Scientist: The target is a DUF6894 domain-containing protein from Methylobacterium: MARYRFHATNGYAFVLDAVGRDVRRPERLTRRAVEVAESVMEELDDQEDWSEWSVTVHDLSGRRVLVQPFVSRAGGASQAA

The starting binder is an antibody Fv: VH: QVQLQESGPGLVKPSETLSLTCTVSGFSYKGDSLHWVRQAPGKGLEWLGVIFSGGGKFYNTPFTSRLTISVDTSKNQFSLKLSSVTAADTAVYYCARHNVRLRDHWGQGTLVTVSS VL: EIVLTQSPDFQSVTPKEKVTITCRASQSVVYFLHWYQQKPDQSPKLLIKHASKLASGIPSRFSGSGSGTDFTLTINSLEAEDAATYYCQQFFDMTVTFGQGTKLEIK

This is the structural model for those sequences.
Amino acid sequence: MARYRFHATNGYAFVLDAVGRDVRRPERLTRRAVEVAESVMEELDDQEDWSEWSVTVHDLSGRRVLVQPFVSRAGGASQAA
Amino acid sequence: QVQLQESGPGLVKPSETLSLTCTVSGFSYKGDSLHWVRQAPGKGLEWLGVIFSGGGKFYNTPFTSRLTISVDTSKNQFSLKLSSVTAADTAVYYCARHNVRLRDHWGQGTLVTVSS
Amino acid sequence: EIVLTQSPDFQSVTPKEKVTITCRASQSVVYFLHWYQQKPDQSPKLLIKHASKLASGIPSRFSGSGSGTDFTLTINSLEAEDAATYYCQQFFDMTVTFGQGTKLEIK
Repeated sequence: MARYRFHATNGYAFVLDAVGRDVRRPERLTRRAVEVAESVMEELDDQEDWSEWSVTVHDLSGRRVLVQPFVSRAGGASQAA
Repeated sequence: QVQLQESGPGLVKPSETLSLTCTVSGFSYKGDSLHWVRQAPGKGLEWLGVIFSGGGKFYNTPFTSRLTISVDTSKNQFSLKLSSVTAADTAVYYCARHNVRLRDHWGQGTLVTVSS
Repeated sequence: EIVLTQSPDFQSVTPKEKVTITCRASQSVVYFLHWYQQKPDQSPKLLIKHASKLASGIPSRFSGSGSGTDFTLTINSLEAEDAATYYCQQFFDMTVTFGQGTKLEIK
């Protein structure tokens, strides 16, 4: 189990995760990133286009380990940092 | 239409604090990030720092001990203080706004000269 | 820190020619790489966002490509008003870096 930060961004604006989340297994990171994206889309419900947004996942040293686009893609692929 | 206007003194003495304000008109402070960027005469762009909606701040590493940025949302003002300035801090200073819809607005820039 | 290195630093070009400018990142920025144009005594202007997407109001002769660490800005038929300094910029890890700039001059 390790702690990660799940930020959301469109490359110009960020929704910062100041607290972080514990994730038991690294393969769960994509699922957690999708949950964060859904939460951000609910919170910022006045946005019309999420196609430019991604969740960036960082370990506590600040190293980026995953980039997950908000817009679903065939195959569910995520980009490693 | 969003407009940004930098203001502050054009001349600052060495060792003193450079203080600038950016007034952002026509803007809602929801989802935006506000940046300070500078450009020394004849040189490239150098990013100084950002404040995000919600208050998170990040500074360029060389400036972390000297730079403070802040926002007053009731006045639509975005401020920079850079302490202990030297001639190397002479530059045109820009404020910039990046919003959630990938729109990019820059002020006209203000020259600050550090000289005795 | 993510360092962006552009090539070339300077290029003298003839109108209607194709111009290619490159930007190399010291670590992956995925696609969060942007291109700016700056003319003398003006503020920077966004040209390309997310490596390949044209910003609003930018002529179609500008295009961008790349991902990860290697990025290219292309001007397909240079016009005289394209004489400017061009910067790549990343904004990926809550911080920003700019490339050192590429100055294009006509003739």

How does it sit on the target?

Colleague: The prediction cannot place it reliably. All structures and binding outcomes here are computed, with no binder made or tested. HC and LC mark the antibody's heavy and light chains, each numbered sequentially.

Scientist: What does HC H98T, in CDR-H3, do?

Colleague: It is predicted to be neutral. Neither histidine nor the smaller threonine gives a dependable pose, so the starting design remains the baseline.

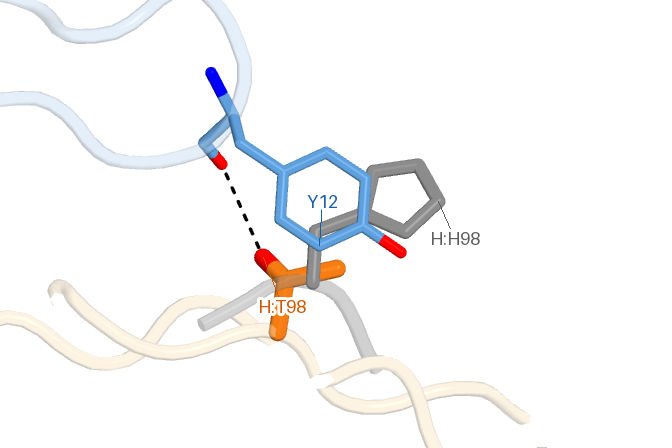
HC H98T is shown with target Y12, with the old side chain gray, the new one orange and the target blue. Here and below, any dashes link polar atoms that lie close in one sampled model; the text follows the consensus of the predictions, so the two can differ.

Scientist: What about HC K30R and G31A in CDR-H1, with HC R101N and L102D in CDR-H3?

Colleague: Predicted binding is about the same, so none is kept. This variant can be placed: HC R30 rests on target L44, HC A31 grazes target A13, and HC N101 makes no lasting contact. HC D102 lies near target E52, where repulsion between like charges may offset any gain.

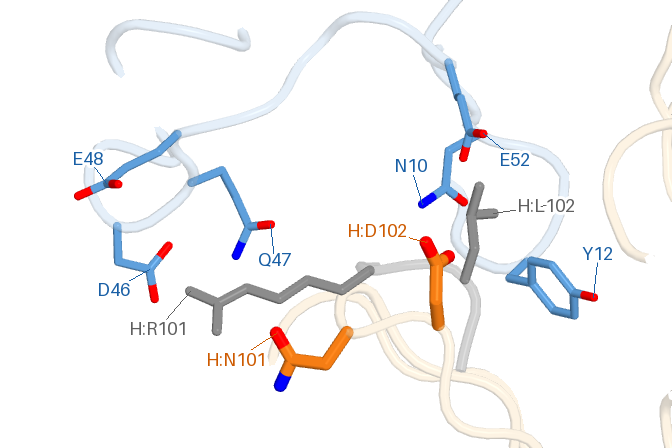
HC L102D and R101N are shown with target Y12, D46 and E52.

Scientist: And HC S33G and F52I with LC V30L and F32V?

Colleague: That variant is predicted to bind worse and is dropped. The mutations span CDR-H1, H2 and L1 and remove two aromatic rings, but no reliable pose exists to explain the loss.

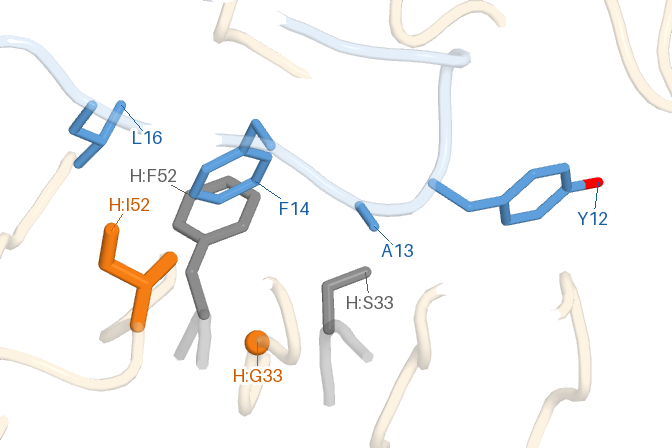
HC F52I and S33G are shown with target Y12, A13, F14 and L16.

Scientist: How do HC F52E, HC H98T and LC V30S fare?

Colleague: Together they are predicted to be deleterious, and the baseline stands. Two hydrophobic side chains become polar, but the placement is still uncertain, leaving the cause open.

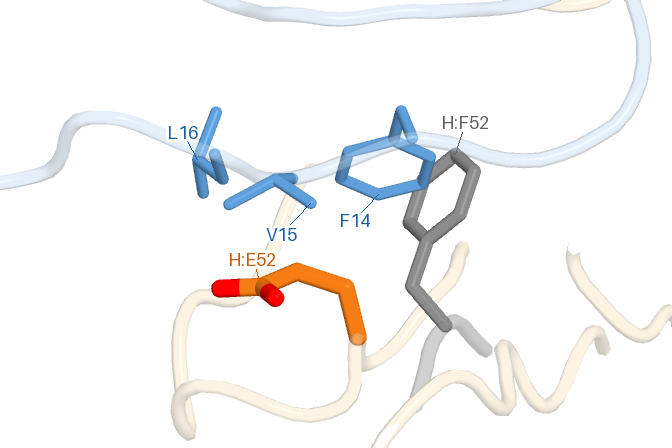
HC F52E is shown with target F14, V15 and L16.

Scientist: What about LC F32Y alone, in CDR-L1?

Colleague: The modelled interface improves, making this the baseline. The antibody now has a defined pose, with LC Y32 lying against target N10 and G11. It hydrogen-bonds to the backbone of target E52 and S54, and to the S54 side chain. The added hydroxyl plausibly anchors the ring on this polar patch.

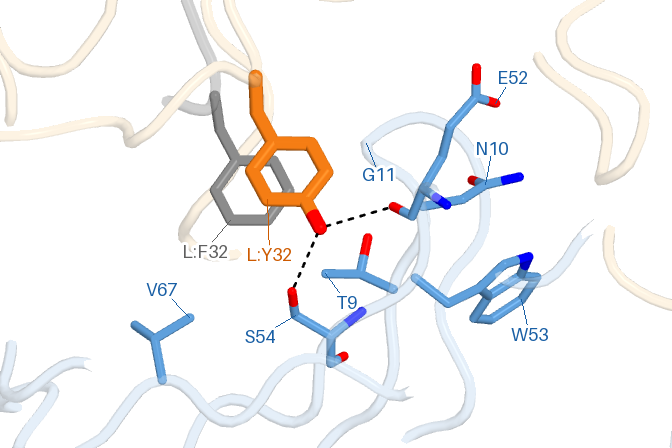
LC F32Y is shown with target N10, G11, E52 and S54.

Scientist: And next door, LC Y31K?

Colleague: It is predicted to be harmless, but is not kept. Both side chains hydrogen-bond to the backbone of target S51, which may make them interchangeable. Lysine also touches target E52, without evident benefit.

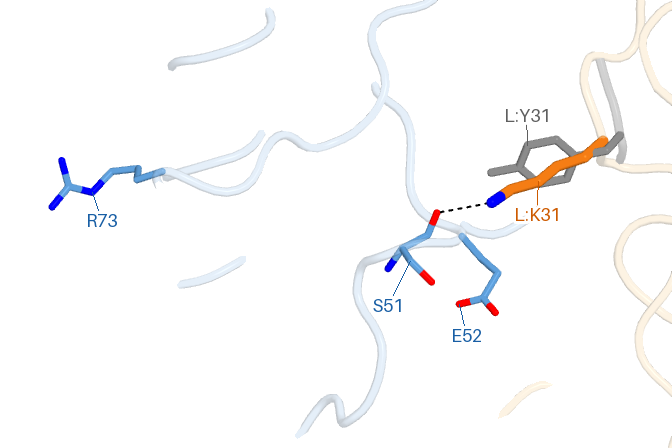
LC Y31K is shown with target S51, E52 and R73.

Scientist: What happens with LC Y32E?

Colleague: Predicted binding is much weaker, so tyrosine stays. The defined pose disappears. Glutamate has no ring to lay against target N10 and G11, and its charge may be repelled by target E52.

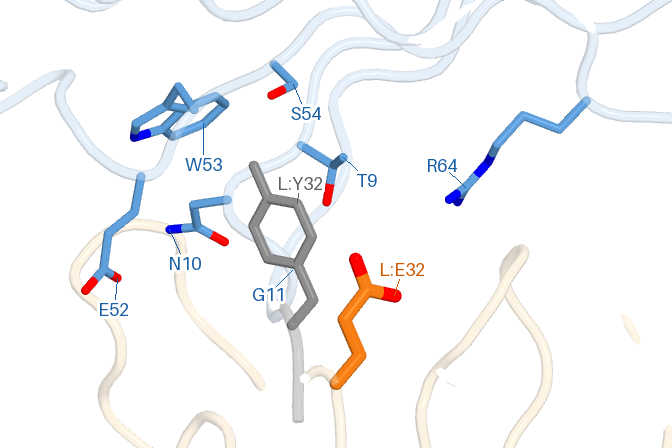
LC Y32E is shown with target N10, G11, E52 and S54.

Scientist: What of HC F52L and H98T with LC F92D and M94P in CDR-L3?

Colleague: The set is predicted to be very harmful and is discarded. In the baseline, HC F52 and LC M94 cover target F14 and L16, HC H98 meets target Y12, and LC F92 spans target T56, R64 and V67. The variant has no reliable placement. Lost hydrophobic packing could be responsible, but no single mutation can be blamed.

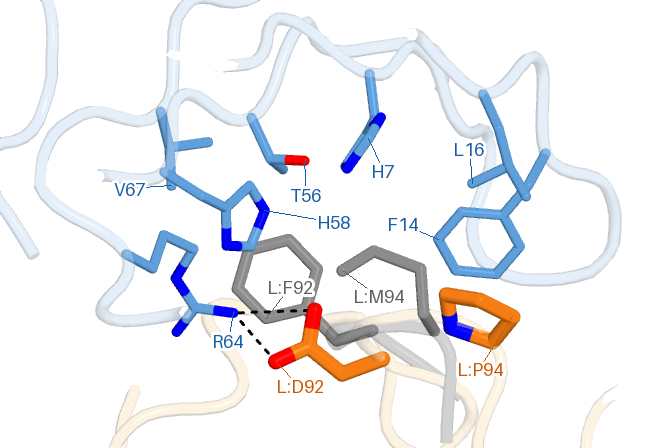
LC M94P and F92D are shown with target F14, L16, R64 and V67.

Scientist: And HC H98M with LC H34V in CDR-L1 and LC H50Y in CDR-L2?

Colleague: The modelled interface deteriorates sharply, so all three histidines stay. HC H98 and LC H34 normally press against target Y12, while LC H50 hydrogen-bonds to target E52 and the N10 backbone. Replacing them leaves the pose uncertain, perhaps because the fit around that target loop is disturbed.

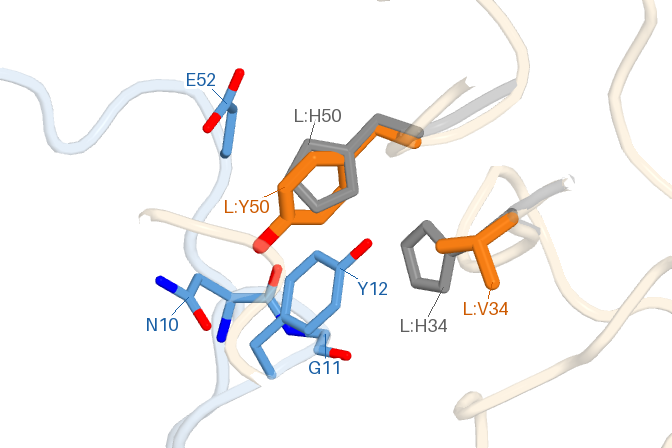
LC H50Y and H34V are overlaid on the baseline pose with target N10, G11, Y12 and E52.

Scientist: What does LC F92M do?

Colleague: It is predicted to be beneficial and joins the baseline. Phenylalanine touches target T56, R64 and V67, whereas methionine here keeps only R64. A flexible chain may fit more easily, but the contacts do not explain the gain.

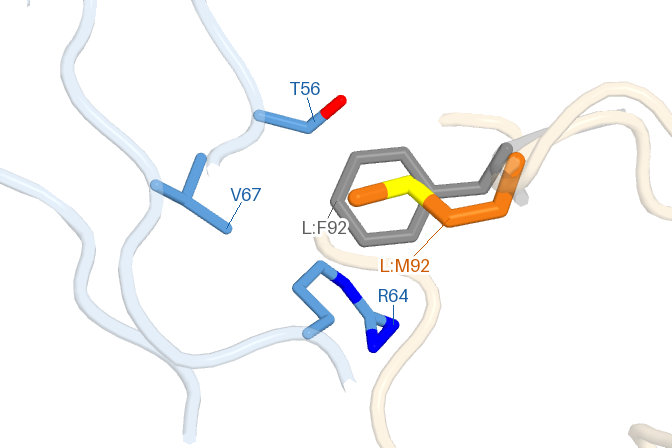
LC F92M is shown with target T56, R64 and V67.

Scientist: How about HC S33N and F52L with LC Y31K and M92L?

Colleague: Predicted binding is essentially unchanged, and the baseline holds. The replacements largely repeat the old contacts: HC N33 bonds to the target Y12 backbone, HC L52 covers target F14 and L16, and LC L92 meets target R64. LC K31 trades a bond to the target S51 backbone for a salt bridge with target E52.

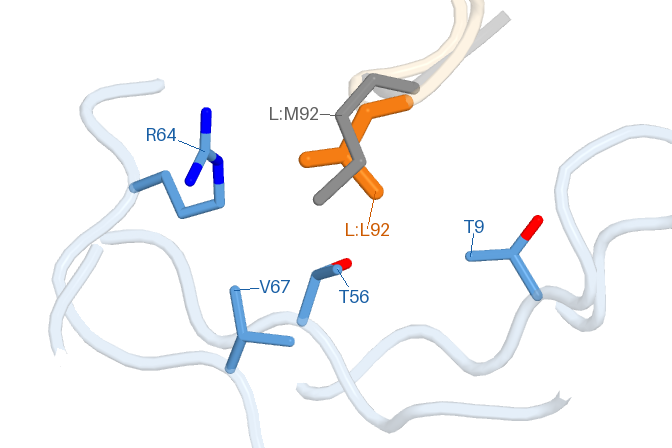
LC M92L is shown with target T9, T56, R64 and V67.

Scientist: And HC S33N and F52E with LC M94P?

Colleague: This design is predicted to bind better, and all three carry forward. At HC 33, the hydrogen bond moves from the backbone of target Y12 to that of F14, with added packing on A13 and F14. HC E52 gives up target F14 but still touches L16 and bonds to its backbone. LC P94 retains methionine's contacts with target H7, F14 and L16.

Elsewhere, HC V100 shifts from target A13 to W53, LC V96 reaches target F14, and LC Y32 loses its bond to the target S54 backbone. Each mutation also appears in a set that is not kept, so the benefit may depend on the combination.

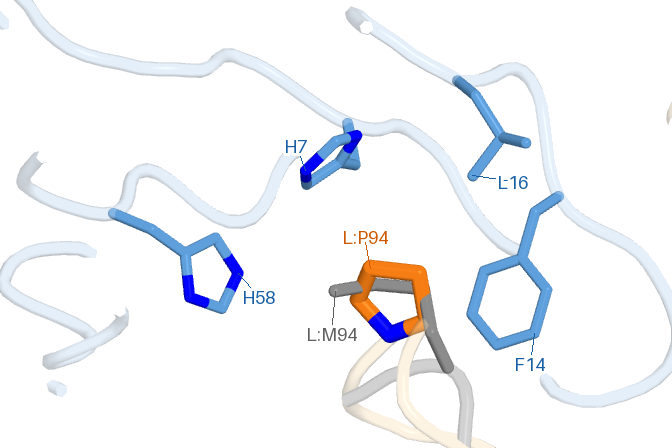
LC M94P is shown with target H7, F14, L16 and H58.

Scientist: What about HC G56S, K57T and F58Y in CDR-H2, plus HC L102G?

Colleague: They are predicted to be helpful together and enter the baseline. HC S56 settles against target L16, which glycine only brushes, and HC T57 remains peripheral. HC Y58 keeps target H7 and L16 but loses R5. HC G102 largely releases target Y12, and HC E52 loses its backbone bond. Closer packing on target L16 may contribute, though the contacts explain this poorly.

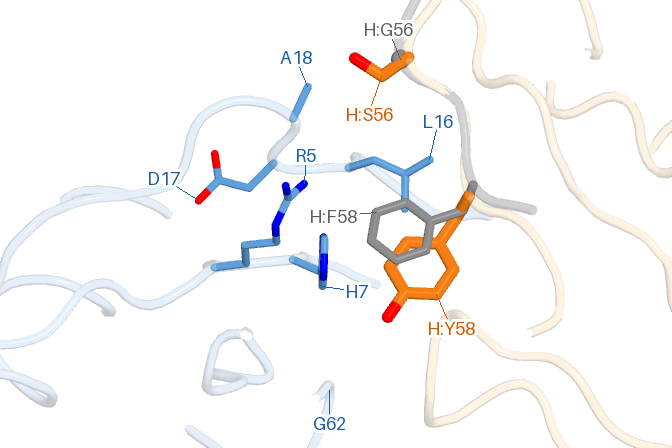
HC F58Y and G56S are shown with target R5, H7 and L16.

Scientist: What comes of HC H98T with LC T95P in CDR-L3?

Colleague: Predicted binding is stronger, and both are kept. HC H98 now only skims target Y12, whereas threonine hydrogen-bonds to its backbone. Bonds from HC E52 to the target L16 backbone and from LC Y32 to target S54 return. Neither residue at LC 95 makes lasting contact, though proline could stiffen the loop. HC H98T alone is predicted to be neutral in the starting design, so any contribution probably depends on its surroundings.

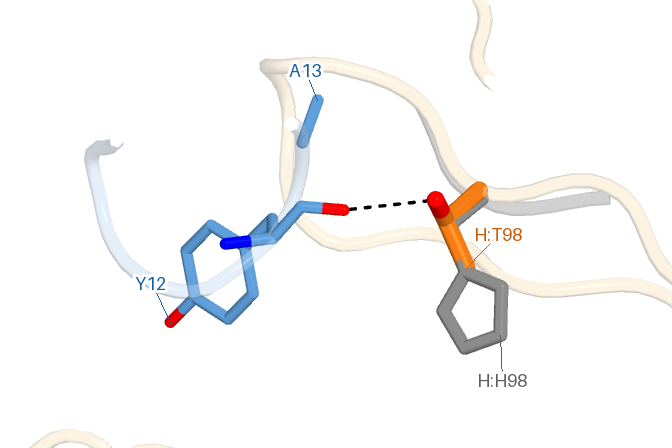
HC H98T is shown with target Y12 and A13.

Scientist: And HC G102V with LC H50F?

Colleague: The pair is predicted to be deleterious and is dropped. HC 102 hardly reaches target Y12 either way. LC F50 lies against target N10, G11, Y12 and E52, but lacks histidine's hydrogen bonds to Y12, E52 and the N10 backbone. That loss is the likelier cause, although this trial does not isolate it.

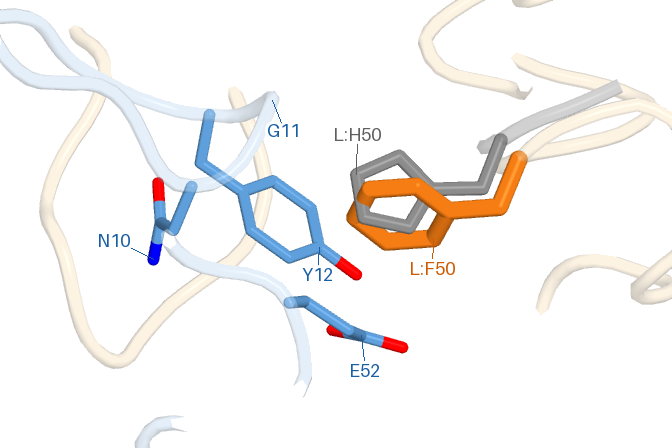
LC H50F is shown with target N10, G11, Y12 and E52.

Scientist: What does LC D93R do in CDR-L3?

Colleague: The variant is predicted to bind far worse, so aspartate stays. LC D93 forms a salt bridge with target R64. Arginine instead bonds to target H58 and the G62 backbone, while the LC S28 backbone loses its bond to target R64. The new bonds apparently cannot make up for replacing an attractive charge with a repulsive one.

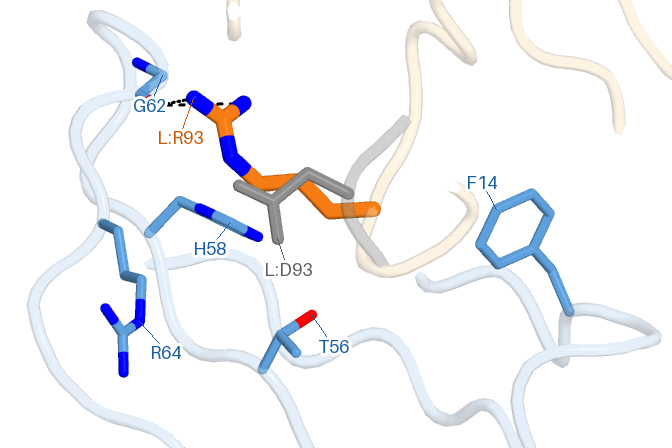
LC D93R is shown with target H58, G62 and R64.

Scientist: And HC N99Y, in CDR-H3?

Colleague: It is predicted to be neutral and is not adopted. Both side chains only graze target Y12. HC R101 gains a bond to the target D46 backbone while HC E52 loses its bond to target L16 and some packing slips elsewhere, so the changes may cancel.

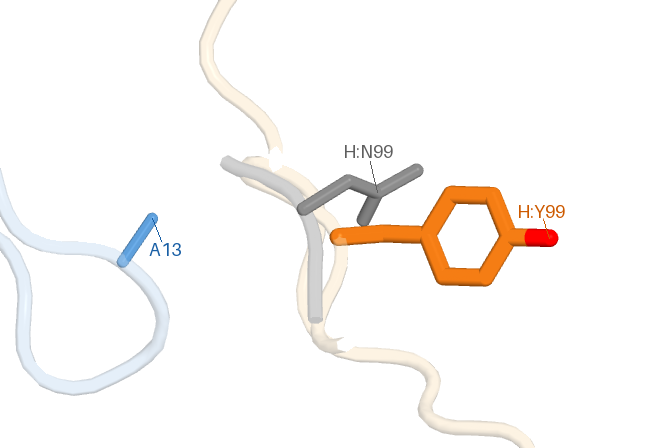
HC N99Y is shown with target A13.

Scientist: Which design comes out best overall?

Colleague: It carries HC S33N, F52E, G56S, K57T, F58Y, H98T and L102G, with LC F32Y, F92M, M94P and T95P. It has a confidently modelled interface and is predicted to bind far better than the start. Its sequence is: VH: QVQLQESGPGLVKPSETLSLTCTVSGFSYKGDNLHWVRQAPGKGLEWLGVIESGGSTYYNTPFTSRLTISVDTSKNQFSLKLSSVTAADTAVYYCARTNVRGRDHWGQGTLVTVSS VL: EIVLTQSPDFQSVTPKEKVTITCRASQSVVYYLHWYQQKPDQSPKLLIKHASKLASGIPSRFSGSGSGTDFTLTINSLEAEDAATYYCQQFMDPPVTFGQGTKLEIK

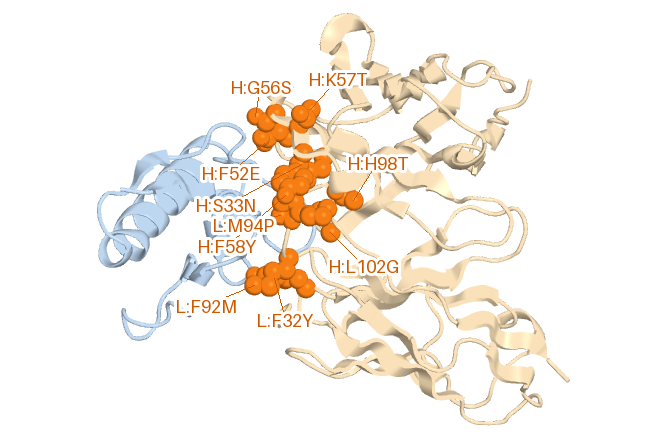
The whole final complex shows the target in pale blue and the binder in pale orange, with mutated side chains as orange spheres.

Scientist: What does this target want from a binder?

Colleague: The predictions favor side chains that both pack and hydrogen-bond around target N10 to Y12 and E52. Tyrosine at LC 32 is the clearest case, with histidines at LC 34 and 50 supported less directly. Beside target R64, single mutations favor aspartate over arginine at LC 93 and methionine over phenylalanine at LC 92.

Along target Y12 to L16, the favored design bonds to the backbone through polar HC T98, N33 and E52, while nonpolar LC F91, P94 and V96 cover target F14, and HC S56 and Y58 meet target L16. Their individual contributions remain unresolved. HC K30, HC R101 and LC K53 supply positive charges for target D45, D46 and E52, respectively.

The predictions argue against glutamate at LC 32, a positive charge at LC 93 and, more tentatively, larger aromatic rings in place of LC H50.